Side-chain changes in a minibinder against a Burkholderia cupin-like protein

The target is a cupin-like domain-containing protein from Burkholderia.

Target sequence: MGRRDFSACTRLHRVFLHAFIGQVIGSKRFVLYRPDDAEYLYPGACFNMFQIARFDPFRPDLTKFPLAKRAKSIECELHPGELLILPAGWFHTVRGDGAVMSVNRFMREDAWAVLSTRSGLEARQG

Starting binder: MIKEEEKEATKEEVKEALKEFLEFAKENGLKMIVKAASKSLKPEKKPVNSLDELIDFVEKVLKEN

This is the structural model for those sequences.
């Protein structure tokens, strides 16, 4: 179990926190899905603000998971010096390219909030 | 293996981490490019050169997505 492609997680999953992923060594390939597509990804139970989906976009099995045809993926690569912002509730899965290293931070949905009203209230920055 | 911190962070801790990452990229001659998940299904991508620029983009992404 100790040797693998050094990915953060091999299963498609989400957290209910905003994620900031900074790439330091090597490159990672991300496949992302919107929260609106959750029902098409065969999600399991939520545990500790964490939810795994049974569908694997890197080994798709549309006979077993036919609803996944309705999900729309976003693919992106993250190279050293690049940062990915992943809003709370978005699904992702990752494959690394050899030896990889990222640094991650997670933040509550409302901790970065800017209060925006129709005219009267504005969030403070800072 | 992979060193990932999964603890919840405050806004101030996130800002400090973003600052440190920007400095890391500059010190190593790396292009600082921010990418974001987007409901338009086309990932947003923006080169940034300052912390203020980075923070503005983060706020935009989180508000819109």
């Amino acid at each position: 179990m100790g040797r693998r492609d050094f990915s953060a997680c091999t299963r498609l999953h989400r957290v209910f926190l905003h994620a900031f992923i900074g790439q330091v060594i090597g490159s990672k390939r991300f496949v992302l899905y919107r929260p609106d597509d959750a029902e098409y990804l065969y999600p399991g139970a939520c545990f500790n603000m964490f939810q795994i989906a049974r569908f694997d976009p890197f080994r798709p099995d549309l006979t077993k998971f036919p609803l996944a045809k309705r999900a729309k993926s976003i693919e992106c690569e993250l190279h050293p010096g690049e940062l990915l912002i992943l809003p709370a509730g978005w699904f992702h899965t990752v494959r690394g390219d050899g030896a990889v290293m990222s640094v991650n931070r997670f933040m509550r949905e409302d901790a970065w909030a800017v209060l925006s009203t129709r005219s009267g209230l504005e969030a403070r920055q800072g | 293996m992979i060193k990932e911190e999964e603890k919840e962070a405050t806004k101030e801790e996130v800002k400090e981490a973003l600052k440190e990452f920007l400095e890391f990229a500059k010190e190593n001659g790396l292009k600082m490019i921010v990418k974001a998940a987007s409901k338009s299904l086309k990932p947003e991508k923006k080169p940034v050169n300052s912390l203020d620029e980075l923070i503005d983009f983060v706020e935009k992404v989180l508000k819109e997505n």

All structures and binding effects described here are computed predictions, not measurements.

Step 1. The predicted binding verdict for A25L is a worsening. In the binder's first helix, Ala25 only grazes target Gly81. Leucine packs against it, but binder Phe21 loses target Gln23 and Glu82, and binder Leu30 loses target Pro80, suggesting that the extra bulk displaces its neighbours. The starting design remains the incumbent.

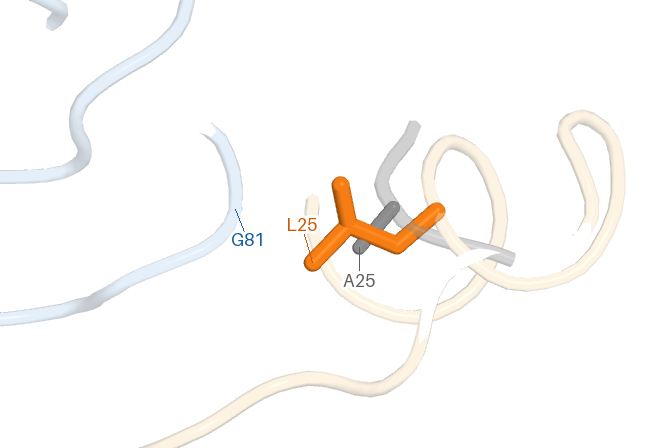
A25L beside target Gly81, with the old side chain gray, the new one orange and the target blue. The close-ups each come from a single predicted structure, whose polar contacts are dashed; the discussion ignores those that don't recur across predictions.

Step 2. Provided I2P is present, the binder's predicted hold stays about the same. Ile2, in the N-terminal loop, rests on target Phe6 and Val100, whereas proline finds no lasting partner. Those contacts seem dispensable, and the incumbent stays.

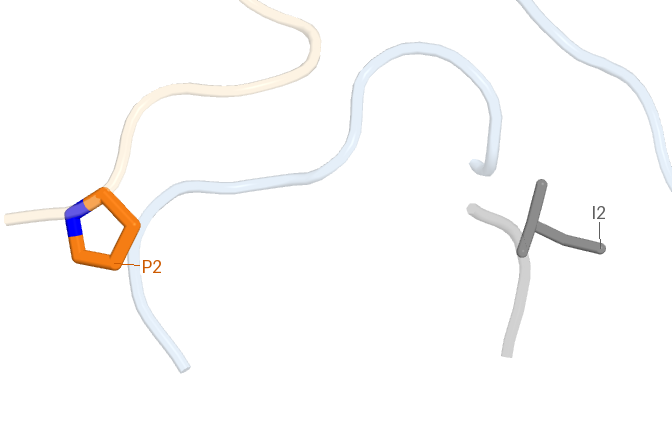
I2P, with the old binder overlaid on the new pose and no target residue near enough to draw.

Step 3. Carrying K3W, the binder is predicted to be stronger than the incumbent. Lys3, in the same loop, hardly reaches target Ser102; tryptophan packs on target Val15 and Phe50, a nonpolar surface that plausibly suits its broad ring. Binder Phe21 also gains target Val103. The swap is carried forward.

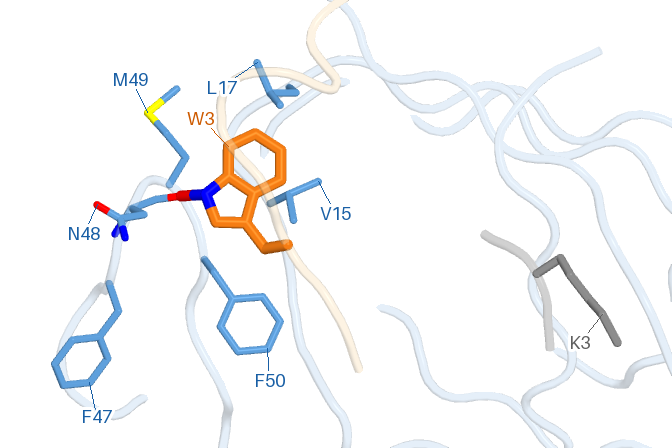
K3W near target Val15 and Phe50, with the old binder overlaid on the new pose.

Step 4. For A9I/F24Y, the computed call is worse. Loop residue Ile9 keeps alanine's backbone hydrogen bond to target Phe106 and adds packing on Arg105, while helical Tyr24 meets target Val24 as phenylalanine did. However, binder Trp3, Lys15 and Phe21 lose target Phe50, Trp112 and Leu83, respectively. Neither swap can be singled out, and both are dropped.

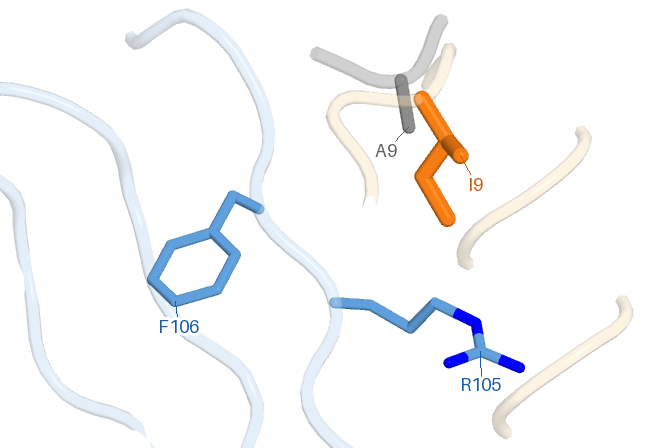
A9I beside target Arg105 and Phe106.

Step 5. The predicted outcome for F21Y, against the incumbent, is a large loss. Phe21, in the first helix, lies against target Gly22, Gln23, Gly81, Glu82, Leu83 and Val103. The new hydroxyl bonds to the backbone of Gln23, Gly81 and Glu82, but packing on Gln23, Glu82 and Val103 disappears, and binder Trp3 leaves target Phe50. In this setting the bonds apparently fail to repay the lost packing, and phenylalanine stays.

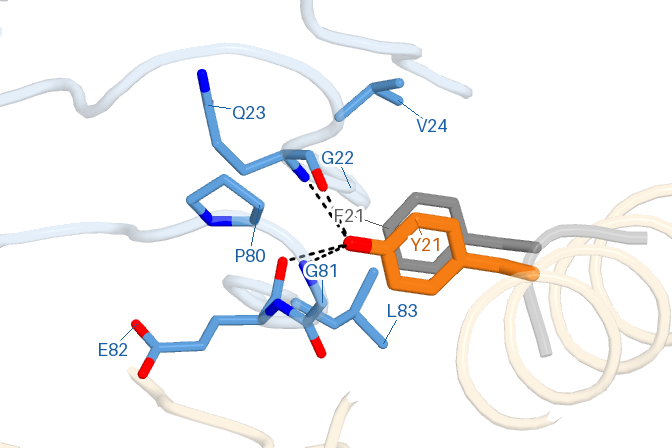
F21Y among target Gly22, Gln23, Gly81, Glu82 and Leu83.

Step 6. Swapping in K35D/E59D is expected to leave a weaker binder. On the first strand, Asp35 preserves backbone pairing with target Leu83 and Ile85 but forfeits lysine's salt bridge to Glu82 and hydrogen bond to the Glu77 backbone. In the second helix, Asp59 loses glutamate's hydrogen bond and most of its contact with target Trp112, and the pose shifts. An acid probably suits the Glu82 neighbourhood poorly, though the effects are not separated. Both are rejected.

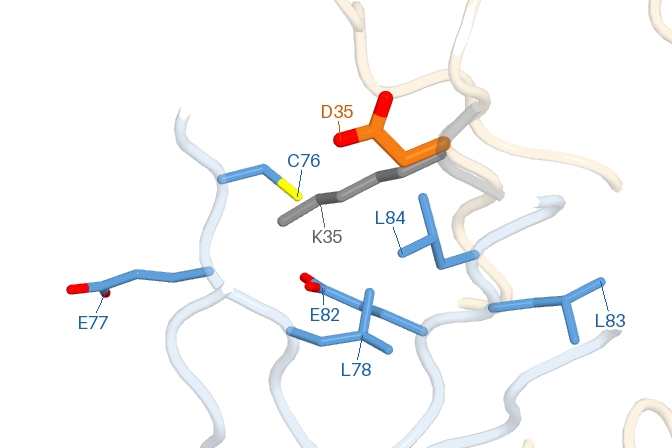
K35D near target Glu77, Glu82 and Leu83.

Step 7. The modelled binding verdict for E4N/P43I is an improvement. Loop residue Glu4 has no stable partner, and asparagine merely brushes target Arg3. On the second strand, Ile43 extends proline's contact with target Ile74 to Cys76, and binder Lys39 gains a backbone hydrogen bond to target Arg34. Fuller nonpolar cover is a plausible cause, but the swaps share the credit, and both enter the incumbent.

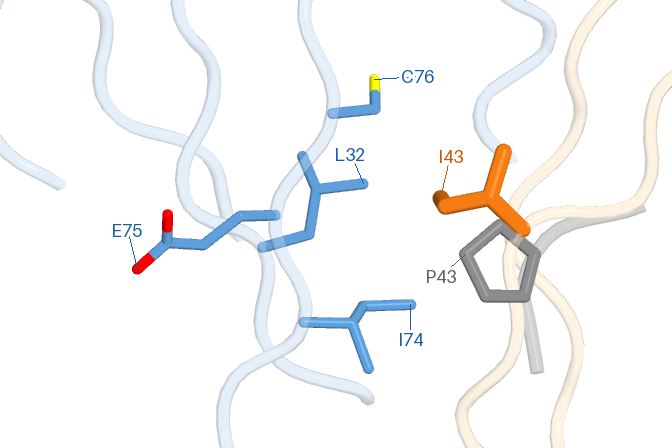
P43I beside target Ile74 and Cys76.

Step 8. Provided F21Y/A37P is present, the predicted hold tightens. Tyr21 now makes its hydrogen bonds to the target backbone while retaining all of phenylalanine's packing. On the first strand, Pro37 gives up alanine's backbone bond to target Ile85 but adds Leu32 and Pro87 to the existing Trp90 contact. Binder Ile33 and Asn65 gain hydrogen bonds to target Gly81 and Trp90. Given step 5, tyrosine's value seems to depend on its surroundings, perhaps Pro37 or the step 7 swaps. The pair is carried forward.

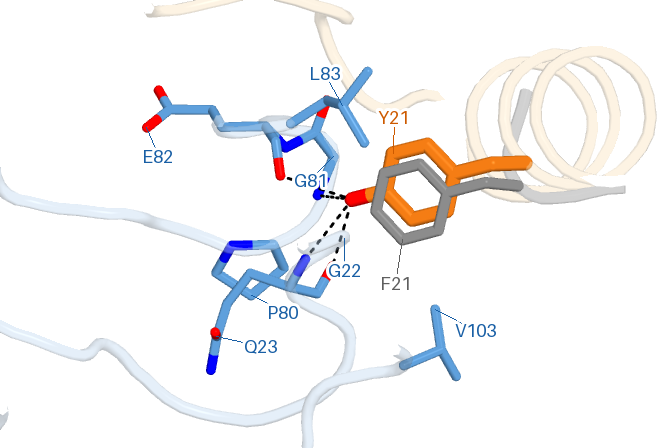
F21Y among target Gly22, Gln23, Gly81, Glu82, Leu83 and Val103.

Step 9. Carrying L62N, the binder is predicted to be far weaker than the incumbent. Leu62, in the second helix, packs on target His18 and Trp112. Asparagine hydrogen-bonds to Trp112 but leaves His18, and binder Lys11, Val14 and Lys15 all lose Trp112. A polar amide seems to unsettle the cluster around that ring, so leucine stays.

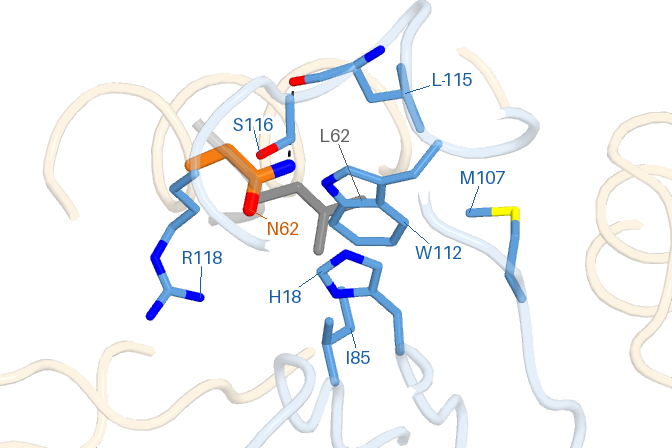
L62N near target His18 and Trp112.

Step 10. For N4E/P37A, the predicted call is worse. Neither loop residue at binder position 4 holds the target steadily. Ala37 keeps target Trp90 but releases Leu32 and Pro87, and binder Asn65 loses its bond to Trp90. This points to proline's packing, without isolating it. The incumbent stands.

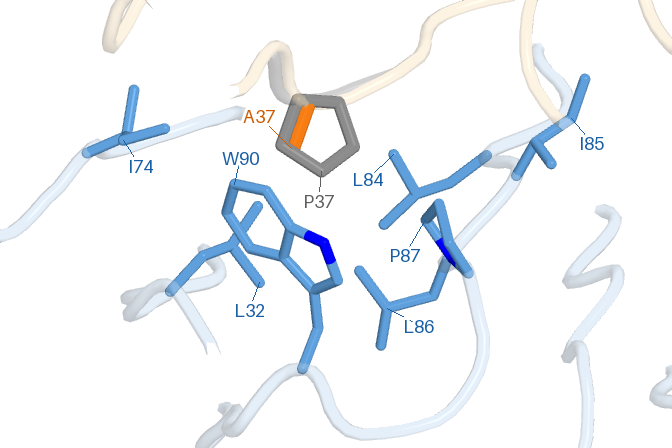
P37A near target Leu32, Pro87 and Trp90.

Step 11. The computed outcome for Y21P/A36V is a large loss against the incumbent. Pro21 retains only target Gly22, shedding tyrosine's other packing and its hydrogen bonds; proline also tends to disrupt helices. On the first strand, Val36 packs on target Ile85, which alanine only skims. Losing the aromatic ring is the likelier cause, and both swaps are discarded.

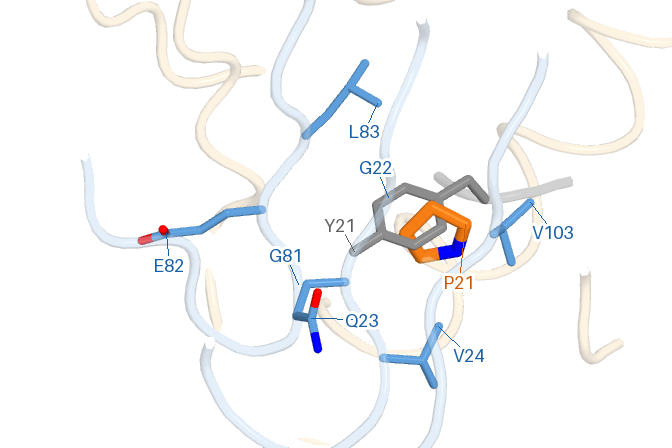
Y21P near target Gly22, Gln23, Gly81 and Leu83.

Step 12. Swapping in I55L/E59D is expected to leave about as good a binder. In the second helix, Leu55 turns a faint contact with target Trp112 into packing, while Asp59 keeps glutamate's packing there and adds a hydrogen bond. Neither is kept, but this tolerance of Asp59 casts further suspicion on K35D in step 6.

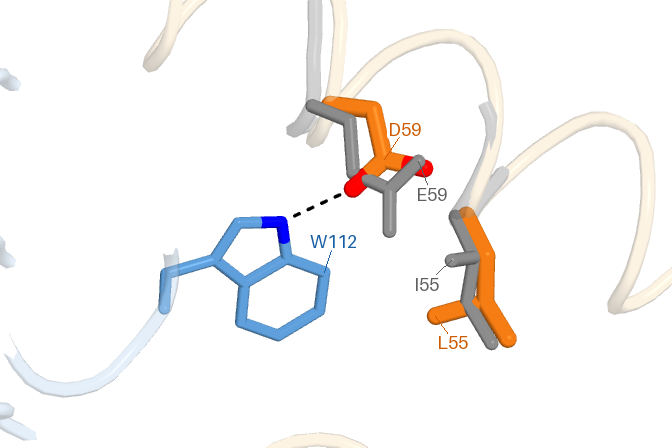
I55L/E59D beside target Trp112.

Step 13. The predicted binding verdict for M1F/L41R is steady. At the binder's N-terminus, Phe1 loses methionine's contact with target Phe50. On the second strand, Arg41 preserves leucine's packing on target Arg34, Lys72 and Ile74, adding a salt bridge to Asp37 and a bond to the Lys72 backbone. Repulsion from Arg34 may offset these gains. The incumbent is unchanged.

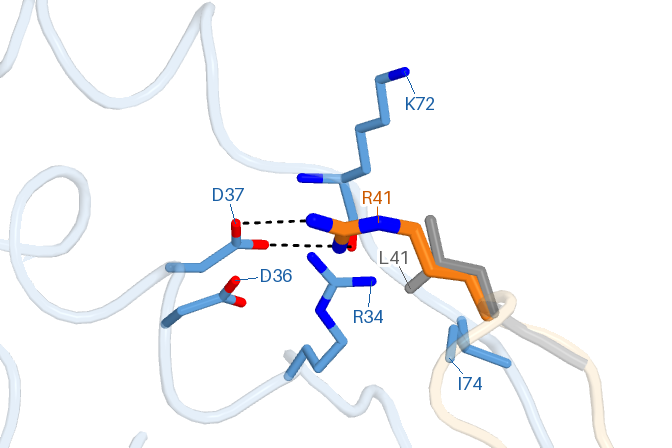
L41R among target Arg34, Asp37, Lys72 and Ile74.

Step 14. Provided L54F is present, the modelled hold loosens greatly. Leu54, in the second helix, scarcely meets target Leu83. Phenylalanine packs on it, but binder Leu18 and Val34 lose that same residue, and binder Lys15 loses target Trp112. The ring probably crowds an already filled space, and the swap is rejected.

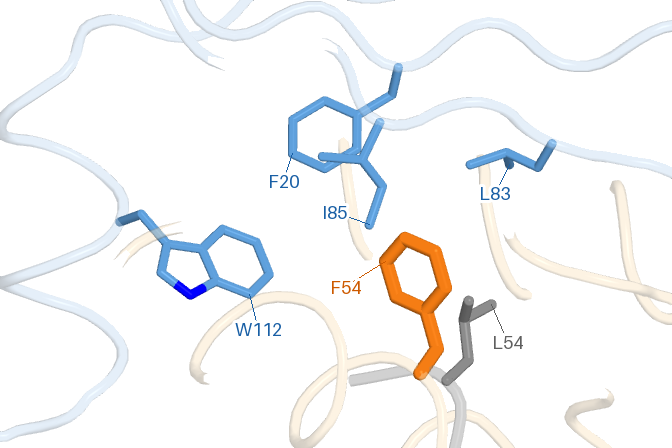
L54F near target Phe20, Leu83, Ile85 and Trp112.

Step 15. Carrying M1F/N65S, the binder is predicted to differ little from the incumbent. Phe1 this time trades target Phe50 for Val24 and Val103. At the C-terminus, Ser65 keeps target Pro87 but lacks asparagine's hydrogen bond to Trp90. Both ends appear forgiving, and neither swap is retained.

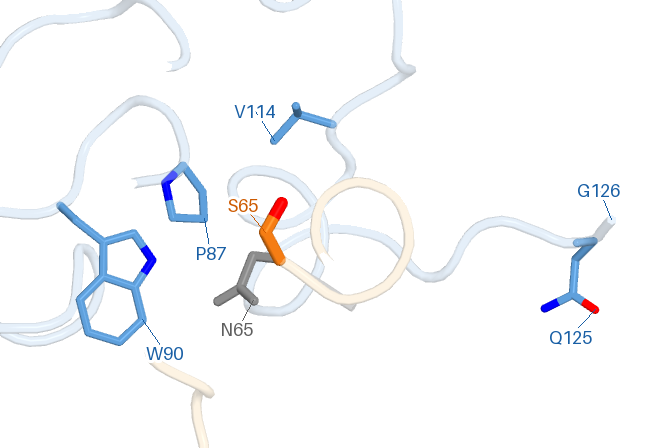
N65S near target Pro87 and Trp90.

Step 16. For A25T/K63N, the computed call is no real difference. Thr25 packs on target Gly81 without the losses seen with leucine, perhaps because it is smaller. In the second helix, Asn63 gives up lysine's contact with target Val114. The incumbent remains.

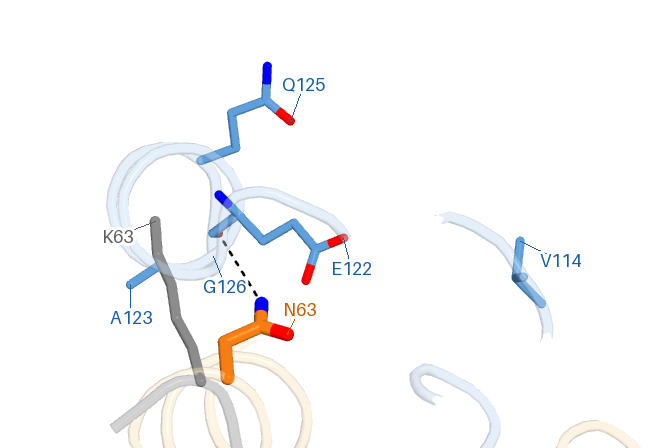
K63N near target Val114.

Step 17. The predicted outcome for L18I/K63R, relative to the incumbent, is a large loss. In the first helix, Ile18 meets target Phe20 in place of leucine's Leu83, and binder Tyr21 and Met32 also lose Leu83. Arg63 releases target Val114, but a similar release was tolerated in step 16, so isoleucine's branching near the backbone is the likelier problem. Both are dropped.

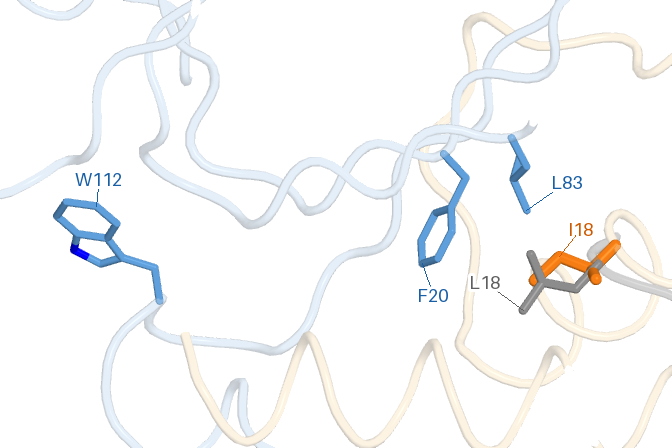
L18I near target Phe20, Leu83 and Trp112.

Step 18. Swapping in K39Y/I43R is expected to leave a weaker binder. Loop residue Tyr39 keeps lysine's backbone bond to target Arg34 and adds packing on Arg34, Pro35, Asp36, Trp90 and Arg118. Arg43 retains isoleucine's partners, target Ile74 and Cys76, and bonds to the Glu75 backbone. These richer contacts do not explain the decline, and the incumbent stands.

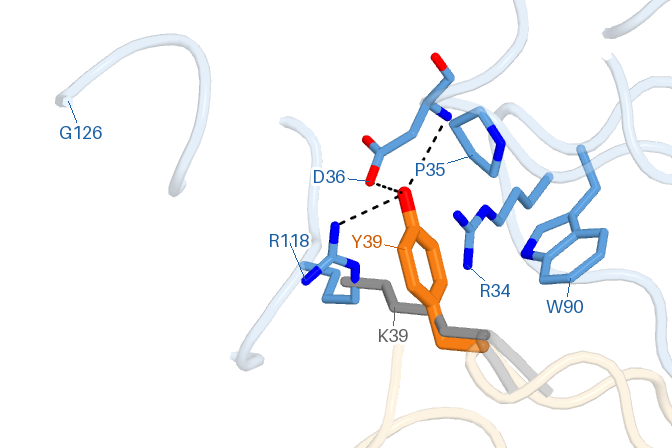
K39Y near target Arg34, Pro35, Asp36, Trp90 and Arg118.

The best design is that of step 8, carrying K3W/E4N/F21Y/A37P/P43I. It is predicted to bind far better than the start, and its modelled interface is confident.

Final binder: MIWNEEKEATKEEVKEALKEYLEFAKENGLKMIVKAPSKSLKIEKKPVNSLDELIDFVEKVLKEN

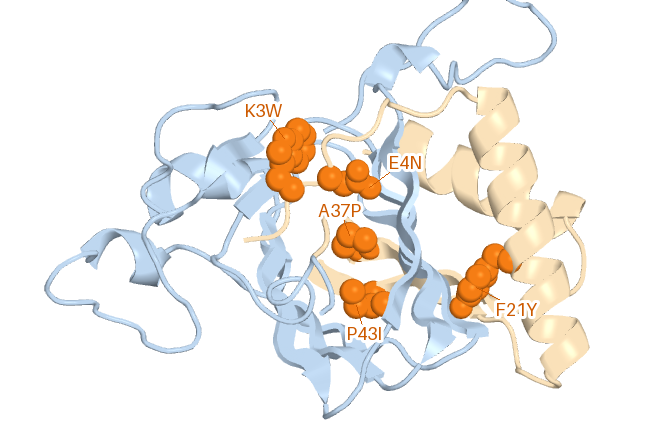
The final complex, with the target pale blue, the binder pale orange and side chains that differ from the start as orange spheres.

The predictions favor a binder whose first strand pairs with the target backbone at Gly81, Leu83 and Ile85, with binder Lys35 opposite target Glu82. Around this pairing they favor close nonpolar packing: binder Leu18, Met32 and Val34 on target Leu83, and binder Leu62 with Val14 and Val58 around target Trp112. Binder position 21 calls for an aromatic ring, with tyrosine favored only in a setting that preserves its packing. The preferred design also places Pro37 against target Leu32, Pro87 and Trp90, and Ile43 against target Ile74 and Cys76, although each arrived with another swap. Tryptophan is favored at binder position 3, even though its contacts do not persist in the final model.

The predictions disfavor added bulk at binder positions 25 and 54 and a polar replacement at 62, and probably also isoleucine at 18, proline at 21 and an acid at 35. The binder's extreme ends appear tolerant. New contacts alone are a poor guide, since predicted binding repeatedly falls when they come at the expense of existing packing on target Leu83 or Trp112.